The target is a diguanylate cyclase from Azospirillum humicireducens.

Target sequence: MLRFSLLSANEIEFMEKMYEAAVLDPLTRIYNRRYFFGLLHQYIEKNMRAKQRLALIIIDIDHFKILNDTYGHQVGDFALRHVSSLICLTVRAGDKVCRFGGEEFTILLNEVDLPEATSIAERIRATVEDNPLLYEGAVIPMTVSIGVATLDHAFGSPDRLFALADARMYEAKNAGRNQVCNGPVALPR

Starting binder sequence: MKTPEEEREELRKEAKRLLARFNAVINRMRKAGKIDPELLREAARLQEELDKVYDKLIEVMLRSD

The two are predicted to dock like this:
Amino acid sequence: MLRFSLLSANEIEFMEKMYEAAVLDPLTRIYNRRYFFGLLHQYIEKNMRAKQRLALIIIDIDHFKILNDTYGHQVGDFALRHVSSLICLTVRAGDKVCRFGGEEFTILLNEVDLPEATSIAERIRATVEDNPLLYEGAVIPMTVSIGVATLDHAFGSPDRLFALADARMYEAKNAGRNQVCNGPVALPR
Amino acid sequence: MKTPEEEREELRKEAKRLLARFNAVINRMRKAGKIDPELLREAARLQEELDKVYDKLIEVMLRSD
């Protein structure tokens, strides 16, 4: 019994690092893609059964390749940390924030409808636009394109919710970037 | 003792205060039309403080999940 309660500092540190590697993005320290997708499945299952609202926000950094090409890949890492920090500053308690791809972030909003999710997304968009990145003396403007979707209790699934938010984020890019899309789009089959 | 929600709100207020100061320095450099080394040093110091507050904010958010 006592043997299990006397873990060394090194053993505790190792276990914490293994957990962090399983759950968190190493650069931004928010949830990683795999852990977030598990949360998405769990929340959709629960909220479908309970007929509760759920919203998903997908965010992509505008012109991220150009940023890396212009300033080098280290600036991309600073940009990712910068945008991640601004997202976390903006969201509420209980909102789940993830780095889902190289330049993509996702946010899961429990018991939130489309108008409220859109308001949160617009606040994030404005915050990123208003707060440029400072990198080695350069003030670098940044914007994001955002798609917002809510759970459809008639046809909802993790894949459909994600596909809708993703399609809307892509529409925001096509419409000129630096904007939120929450309206009709064509879904892939 | 502070709850995670209270600690988070304090960190959010501190981050917003630092961010406002940071942006004020950036705007002064833009109005000057040239790089002022003193203003640039101030902006960098504020960014360093911001990064520390952001790290704590994220930690508190994840701890309360």

All structures and changes in binding described here are computed predictions, not measurements.

## Mutant 1: L62I

L62I is predicted to be beneficial and becomes the running best. In the binder's second helix, L62 rests against the target's loop residues L24 and Y31, and I62 keeps the same partners. Isoleucine branches closer to the backbone and may fit this hydrophobic patch more snugly, although the contacts alone do not explain the gain.

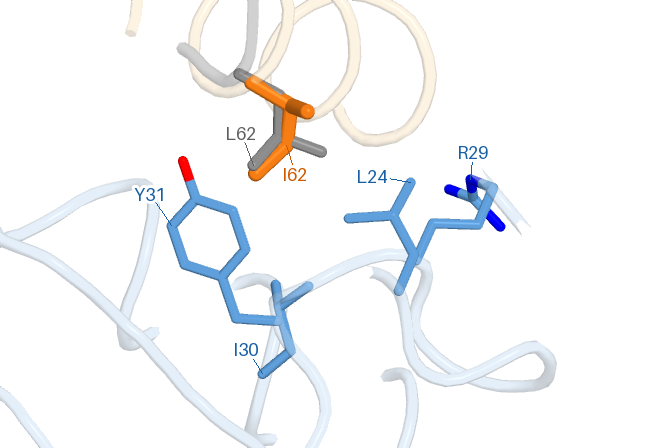
L62I beside target L24, R29, I30 and Y31, with the old side chain in gray, the new one in orange and target residues in blue. Dashes in these pictures mark polar contacts in a single prediction; a bond that most other predictions lack is treated as absent in the text.

## Mutant 2: P4D

The change P4D is predicted to be neutral, so the running best stands. Neither proline nor aspartate at this early position in the first helix makes lasting contact with the target. A salt bridge appears elsewhere, between binder D55 and target R81, without an accompanying gain.

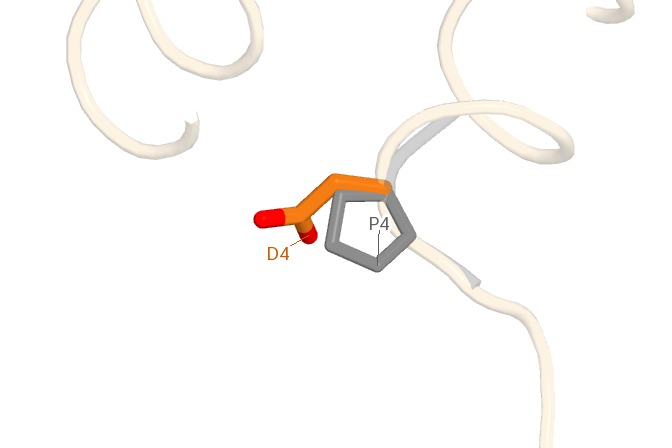
P4D, with no target residue near enough to be drawn.

## Mutant 3: L40F/L57G/I62Y

Together, L40F/L57G/I62Y are predicted to be highly deleterious and are discarded. Beforehand, these second-helix residues lie against target G137, L89 and the L24/Y31 patch, respectively. The mutant cannot be placed reliably on the target, so its contacts are unknown. Glycine removes a hydrophobic side chain and tends to destabilize helices, while the aromatic rings need extra room; any of these effects could be responsible.

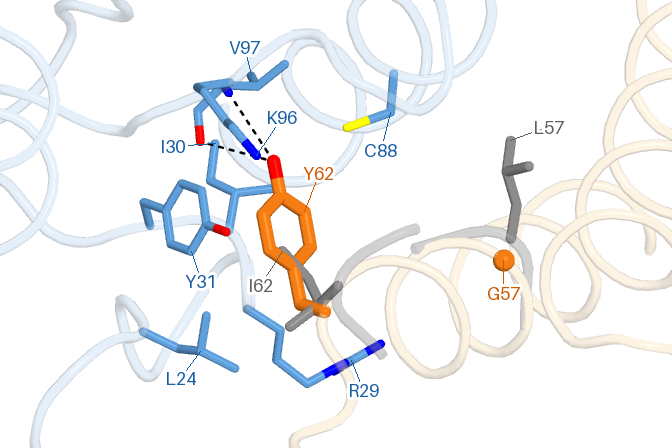
I62Y and L57G among target L24, Y31, C88, K96 and their neighbors.

## Mutant 4: R12Y/N23H/D65W

R12Y/N23H/D65W is predicted to be very harmful and is not kept. In the running best, the binder's first helix hydrogen-bonds to the backbone of target L89 through R12 and to target N131 through N23. The binder's terminal D65 forms a hydrogen bond with target Y31 and a salt bridge with target K96. Rigid rings may fit these polar sites poorly, but no dependable binding arrangement emerges to show which matters.

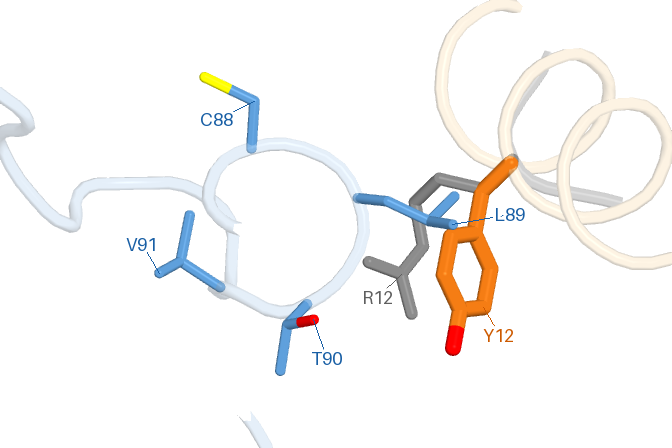
R12Y, overlaid on the earlier design's pose, near target C88, L89, T90 and V91.

## Mutant 5: R8Y/L40A/D65F

The combination R8Y/L40A/D65F is predicted to be harmful, leaving the running best in place. Binder R8, in the first helix, hydrogen-bonds to the backbone of target V91 and R92; Y8 bonds to that of C88 and V91 instead. Binder A40 no longer reaches target G137. Binder F65 gives up the aspartate's links to target Y31 and the K96 charge, settling against A93 and G94 with a backbone hydrogen bond to K96. The new contacts apparently fail to compensate for the old.

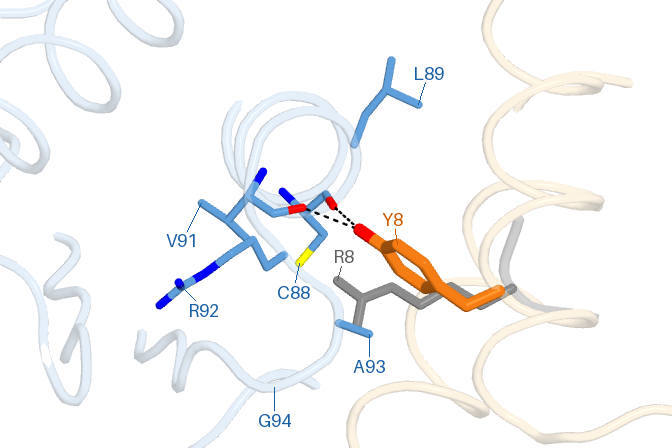
R8Y next to target C88, V91, R92 and A93.

## Mutant 6: R8L/F22Y/I26Y

R8L/F22Y/I26Y, all in the first helix, is predicted to be deleterious and is set aside. Binder L8 still touches target A93 but cannot reproduce arginine's hydrogen bonds. Binder Y22 retains phenylalanine's contact with target L134 and adds a bond to its backbone, while Y26 spreads from target V139 onto L134 and G137. Binder L40 meanwhile loses G137, and L57 moves from target L89 to C88. The tyrosines may crowd the target's strands, though their effect cannot be separated from that of R8L.

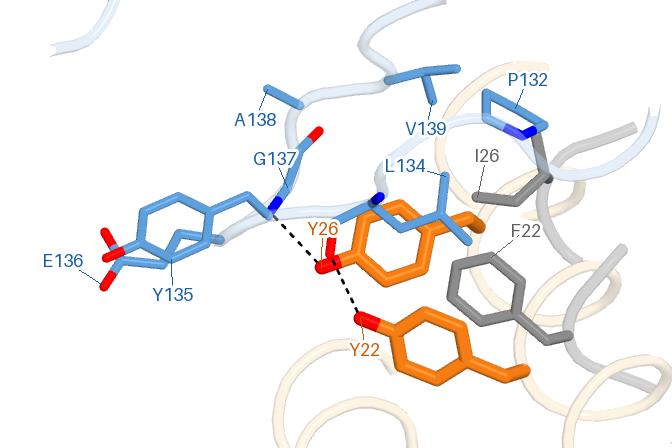
I26Y and F22Y beside target P132, L134, G137 and V139.

## Mutant 7: K16R/I35K/Y54F

K16R/I35K/Y54F is predicted to be helpful, and this mutant takes over as the running best. Binder R16 lies against target L89 as the lysine did, and loop position 35 has no persistent target contact with either side chain. In the second helix, F54 keeps tyrosine's contact with target S85 and adds L89. Removing the hydroxyl plausibly suits this leucine-bearing helix face, but binder Q47 also gains a hydrogen bond to the backbone of target L134, and no change is tested alone.

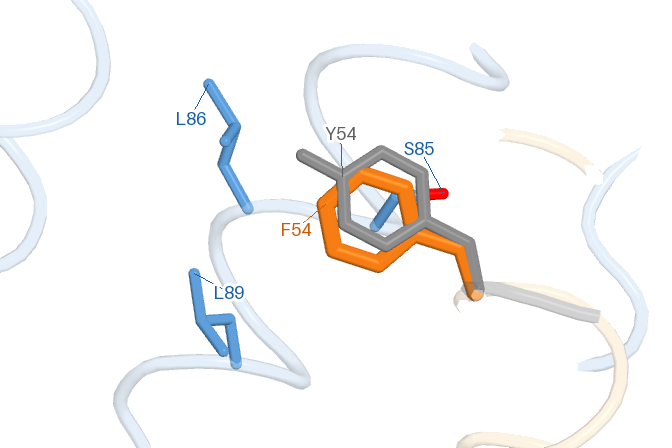
Y54F against target S85, L86 and L89.

## Mutant 8: L19Q/F54Y/I58M

The set L19Q/F54Y/I58M is predicted to be strongly deleterious and is dropped. In the running best, binder L19 grazes target L86, L89 and N131, F54 covers S85 and L89, and I58 sits against R29 and C88. The mutant's placement is too uncertain to read contacts from. Since tyrosine at 54 was accommodated in earlier designs, suspicion falls more on polar Q19, flexible M58 or the combination.

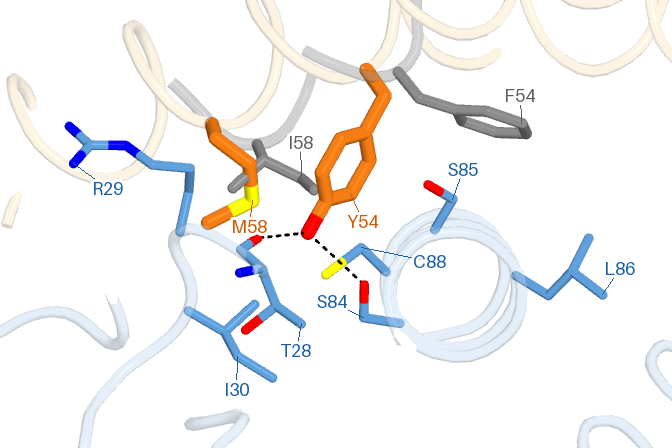
I58M and F54Y near target R29, S85, L86 and C88.

## Mutant 9: A15R/R30N/Q47R

A15R/R30N/Q47R is predicted to be severely harmful, and the running best is unchanged. Binder A15 only brushes target L89, and R30 lies at the fringe of target P132 and V139, whereas Q47 contacts target L134 and hydrogen-bonds to its backbone. No trustworthy complex is obtained for the mutant. One possibility is that long, charged arginines are hard to accommodate beside the target's leucines.

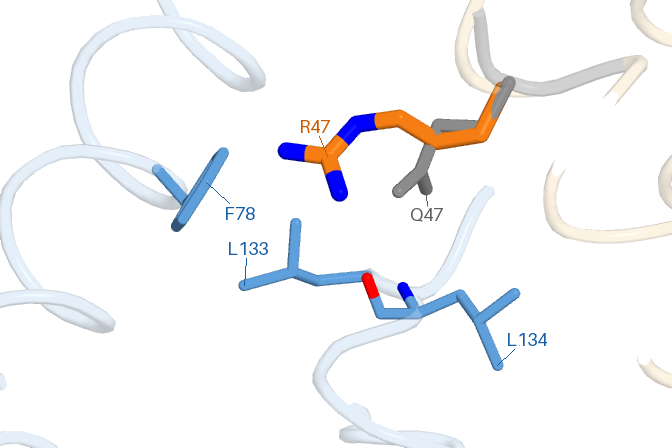
Q47R, superimposed on the earlier design's pose, near target F78, L133 and L134.

## Mutant 10: L19F/A44H/R63K

In combination, L19F/A44H/R63K are predicted to be very harmful and are rejected. Binder F19 presses on target L86, L89 and N131, which leucine only skims. In the second helix, H44 remains as marginal to target L134 as alanine, and position 63 stays free of lasting target contact. Binder L57 loses target L89. The ring at 19 might wedge the helices out of position, but the contacts offer no clear explanation for so large an effect.

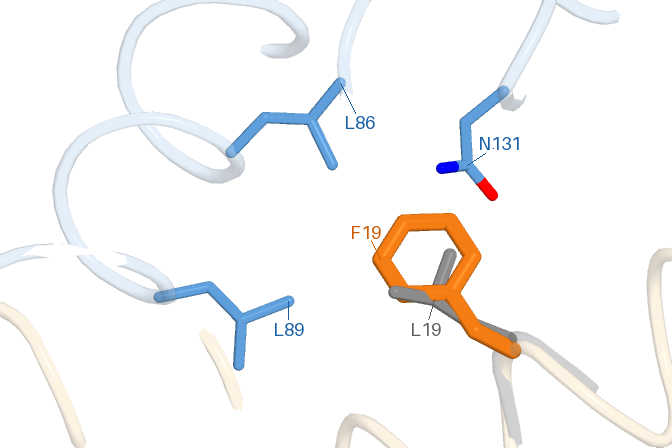
L19F facing target L86, L89 and N131.

## Mutant 11: R12K/R21Q/A43L

R12K/R21Q/A43L is predicted to be beneficial and is adopted as the running best. Binder K12 preserves what arginine does at this stage, resting on target L89 and hydrogen-bonding to the V91 backbone, while position 21 makes no steady target contact before or after. In the second helix, L43 sits firmly against target L134, which alanine scarcely reaches. Binder I26 also gains target P132, although Q47 loses its hydrogen bond and L57 its hold on target L89. Better hydrophobic cover of L134 is a plausible, unisolated source of the gain.

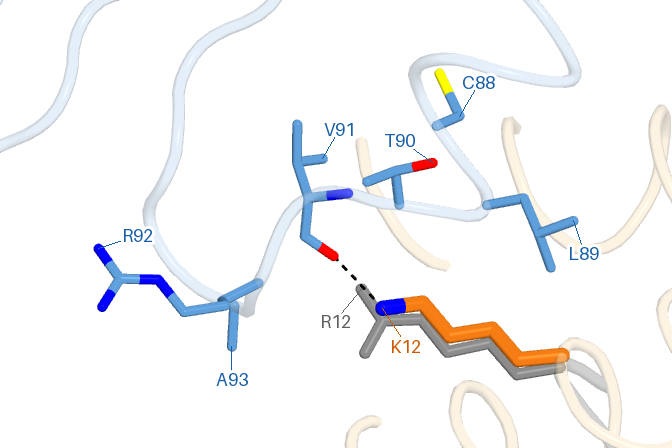
R12K alongside target L89, V91 and neighboring residues.

## Mutant 12: Q47L/M61L/D65Y

The changes Q47L/M61L/D65Y are predicted to be highly deleterious and are not carried forward. Binder L47 makes closer contact with target L134 than glutamine does, and L61, late in the second helix, adds target V91 to methionine's contact with C88. However, binder Y65 loses aspartate's hydrogen bond and salt bridge, only grazing target Y31, Y35 and K96, and I26 leaves target P132. Added hydrophobic contact is evidently no guarantee of improvement; the terminal ring or the branched L61 may fit badly.

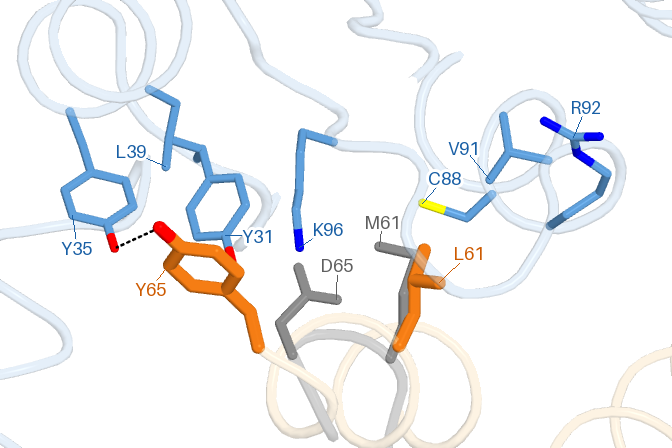
D65Y and M61L among target Y31, Y35, C88, V91 and K96.

## Mutant 13: N23Q/D55E/M61F

N23Q/D55E/M61F is predicted to be strongly harmful, so the running best is retained. Binder Q23 keeps asparagine's hydrogen bond to the backbone of target D130 but loses the one to N131. Binder E55, in the second helix, does not maintain aspartate's salt bridge with target R81. Binder F61 leaves target C88 for V91 and V97, and target L89 exchanges binder F54 for L57. These larger side chains may shift the binder away from its preferred fit.

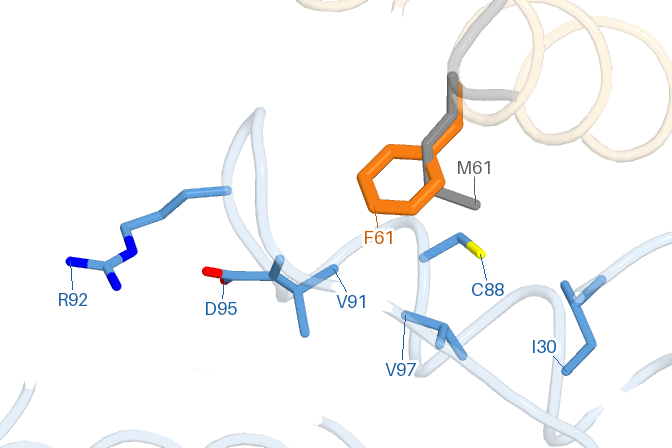
M61F near target C88, V91 and V97.

## Mutant 14: D65N

On its own, D65N is predicted to be harmless but brings no gain, and it is not adopted. The terminal asparagine loses the hydrogen bond to target Y31 and the salt bridge to K96, and only brushes these residues, G94 and D95. Those bonds therefore seem dispensable, perhaps because water competes for them at a chain end. Their loss alone is unlikely to explain the earlier mutants with aromatic residues here.

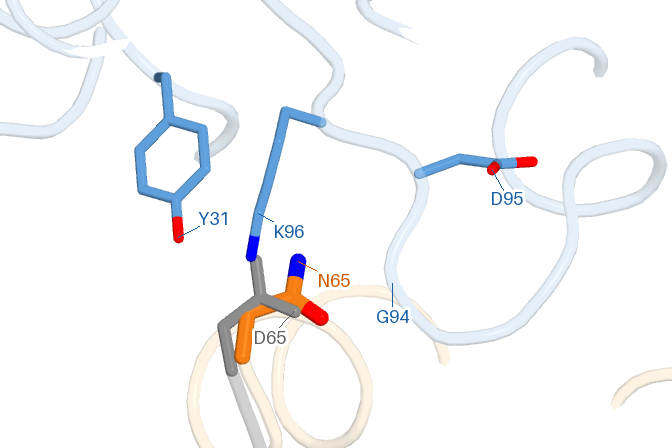
D65N beside target Y31, G94, D95 and K96.

## Mutant 15: R8M/D55A/D65N

R8M/D55A/D65N is predicted to be neutral, and the running best stays. Binder M8 keeps contact with target A93 but lacks arginine's bond to the R92 backbone. Binder A55 gives up the salt bridge to target R81, and N65 leaves target Y31 while hydrogen-bonding to K96. Elsewhere, binder E5 and M61 gain target A93 and V97, respectively, and I26 loses P132. The charges at 8, 55 and 65 thus appear nonessential, although the new contacts may offset some cost.

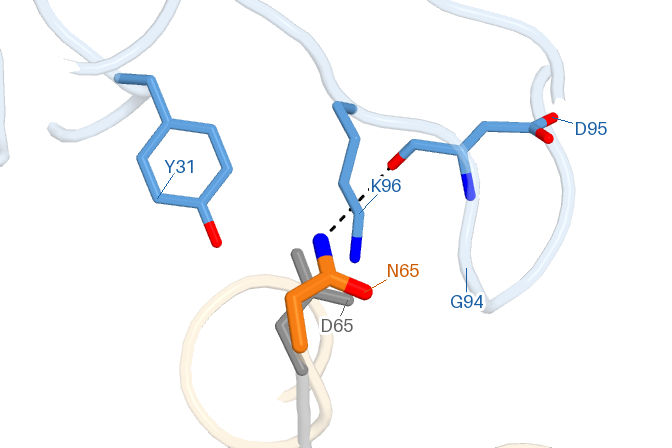
D65N in this mutant, with target Y31, G94, D95 and K96.

## Mutant 16: L43Q/F54W/L57D

L43Q/F54W/L57D is predicted to be severely deleterious and is discarded. Binder Q43 still touches target L134 and adds hydrogen bonds to the backbone of L134 and G137. Binder W54 keeps target S85 but trades L89 for H82 and L86. Binder D57 only grazes target C88, where leucine skims both C88 and L89, and R16 loses its hydrogen bond to the L89 backbone. Uncovering L89 and placing a charge nearby may outweigh the new bonds.

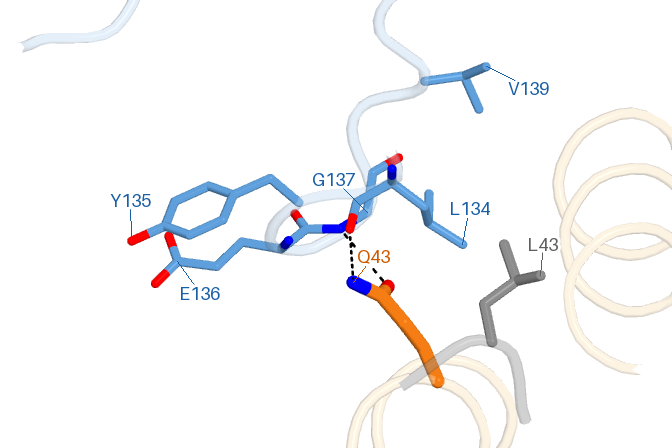
L43Q beside target L134, G137 and V139.

## What the target wants from a binder

The best design overall is mutant 11, which carries R12K/K16R/R21Q/I35K/A43L/Y54F/L62I. It is predicted to bind far better than the starting design, and its interface is modelled with confidence.

Final binder sequence: MKTPEEEREELKKEARRLLAQFNAVINRMRKAGKKDPELLRELARLQEELDKVFDKLIEVMIRSD

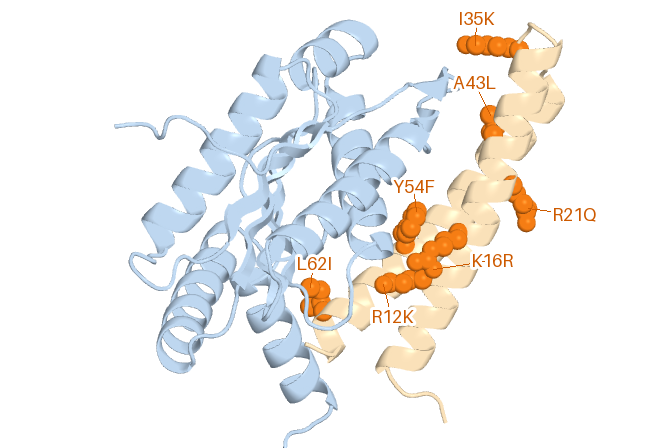
The final complex, with the target in pale blue, the binder in pale orange and side chains that differ from the start as orange spheres.

The predictions favor well-fitted hydrophobic side chains on three target surfaces. The helix bearing S85, C88 and L89 takes binder F54, I58 and M61, together with the long aliphatic stems of K12 and R16. The region around target L134, G137 and V139 takes binder F22, I26, L40 and L43. The target's L24/Y31 patch prefers isoleucine to leucine at binder position 62, the only gain traced to a single change.

Among polar contacts, the favored design has binder K12 and R16 hydrogen-bonding to the target backbone at V91 and L89, and N23 bonding to D130 and N131, with L19 alongside. The charges of binder R8, D55 and D65 appear optional, with methionine, alanine and asparagine tolerated there together.

The predictions argue against larger rings at binder positions 19, 26, 54, 61, 62 and 65, glycine or aspartate at 57, and polar or charged replacements beside the target's leucines. These warnings come from combined changes and so remain tentative individually. Overall, the predictions favor modest adjustments of shape over simply adding bulk or hydrogen bonds.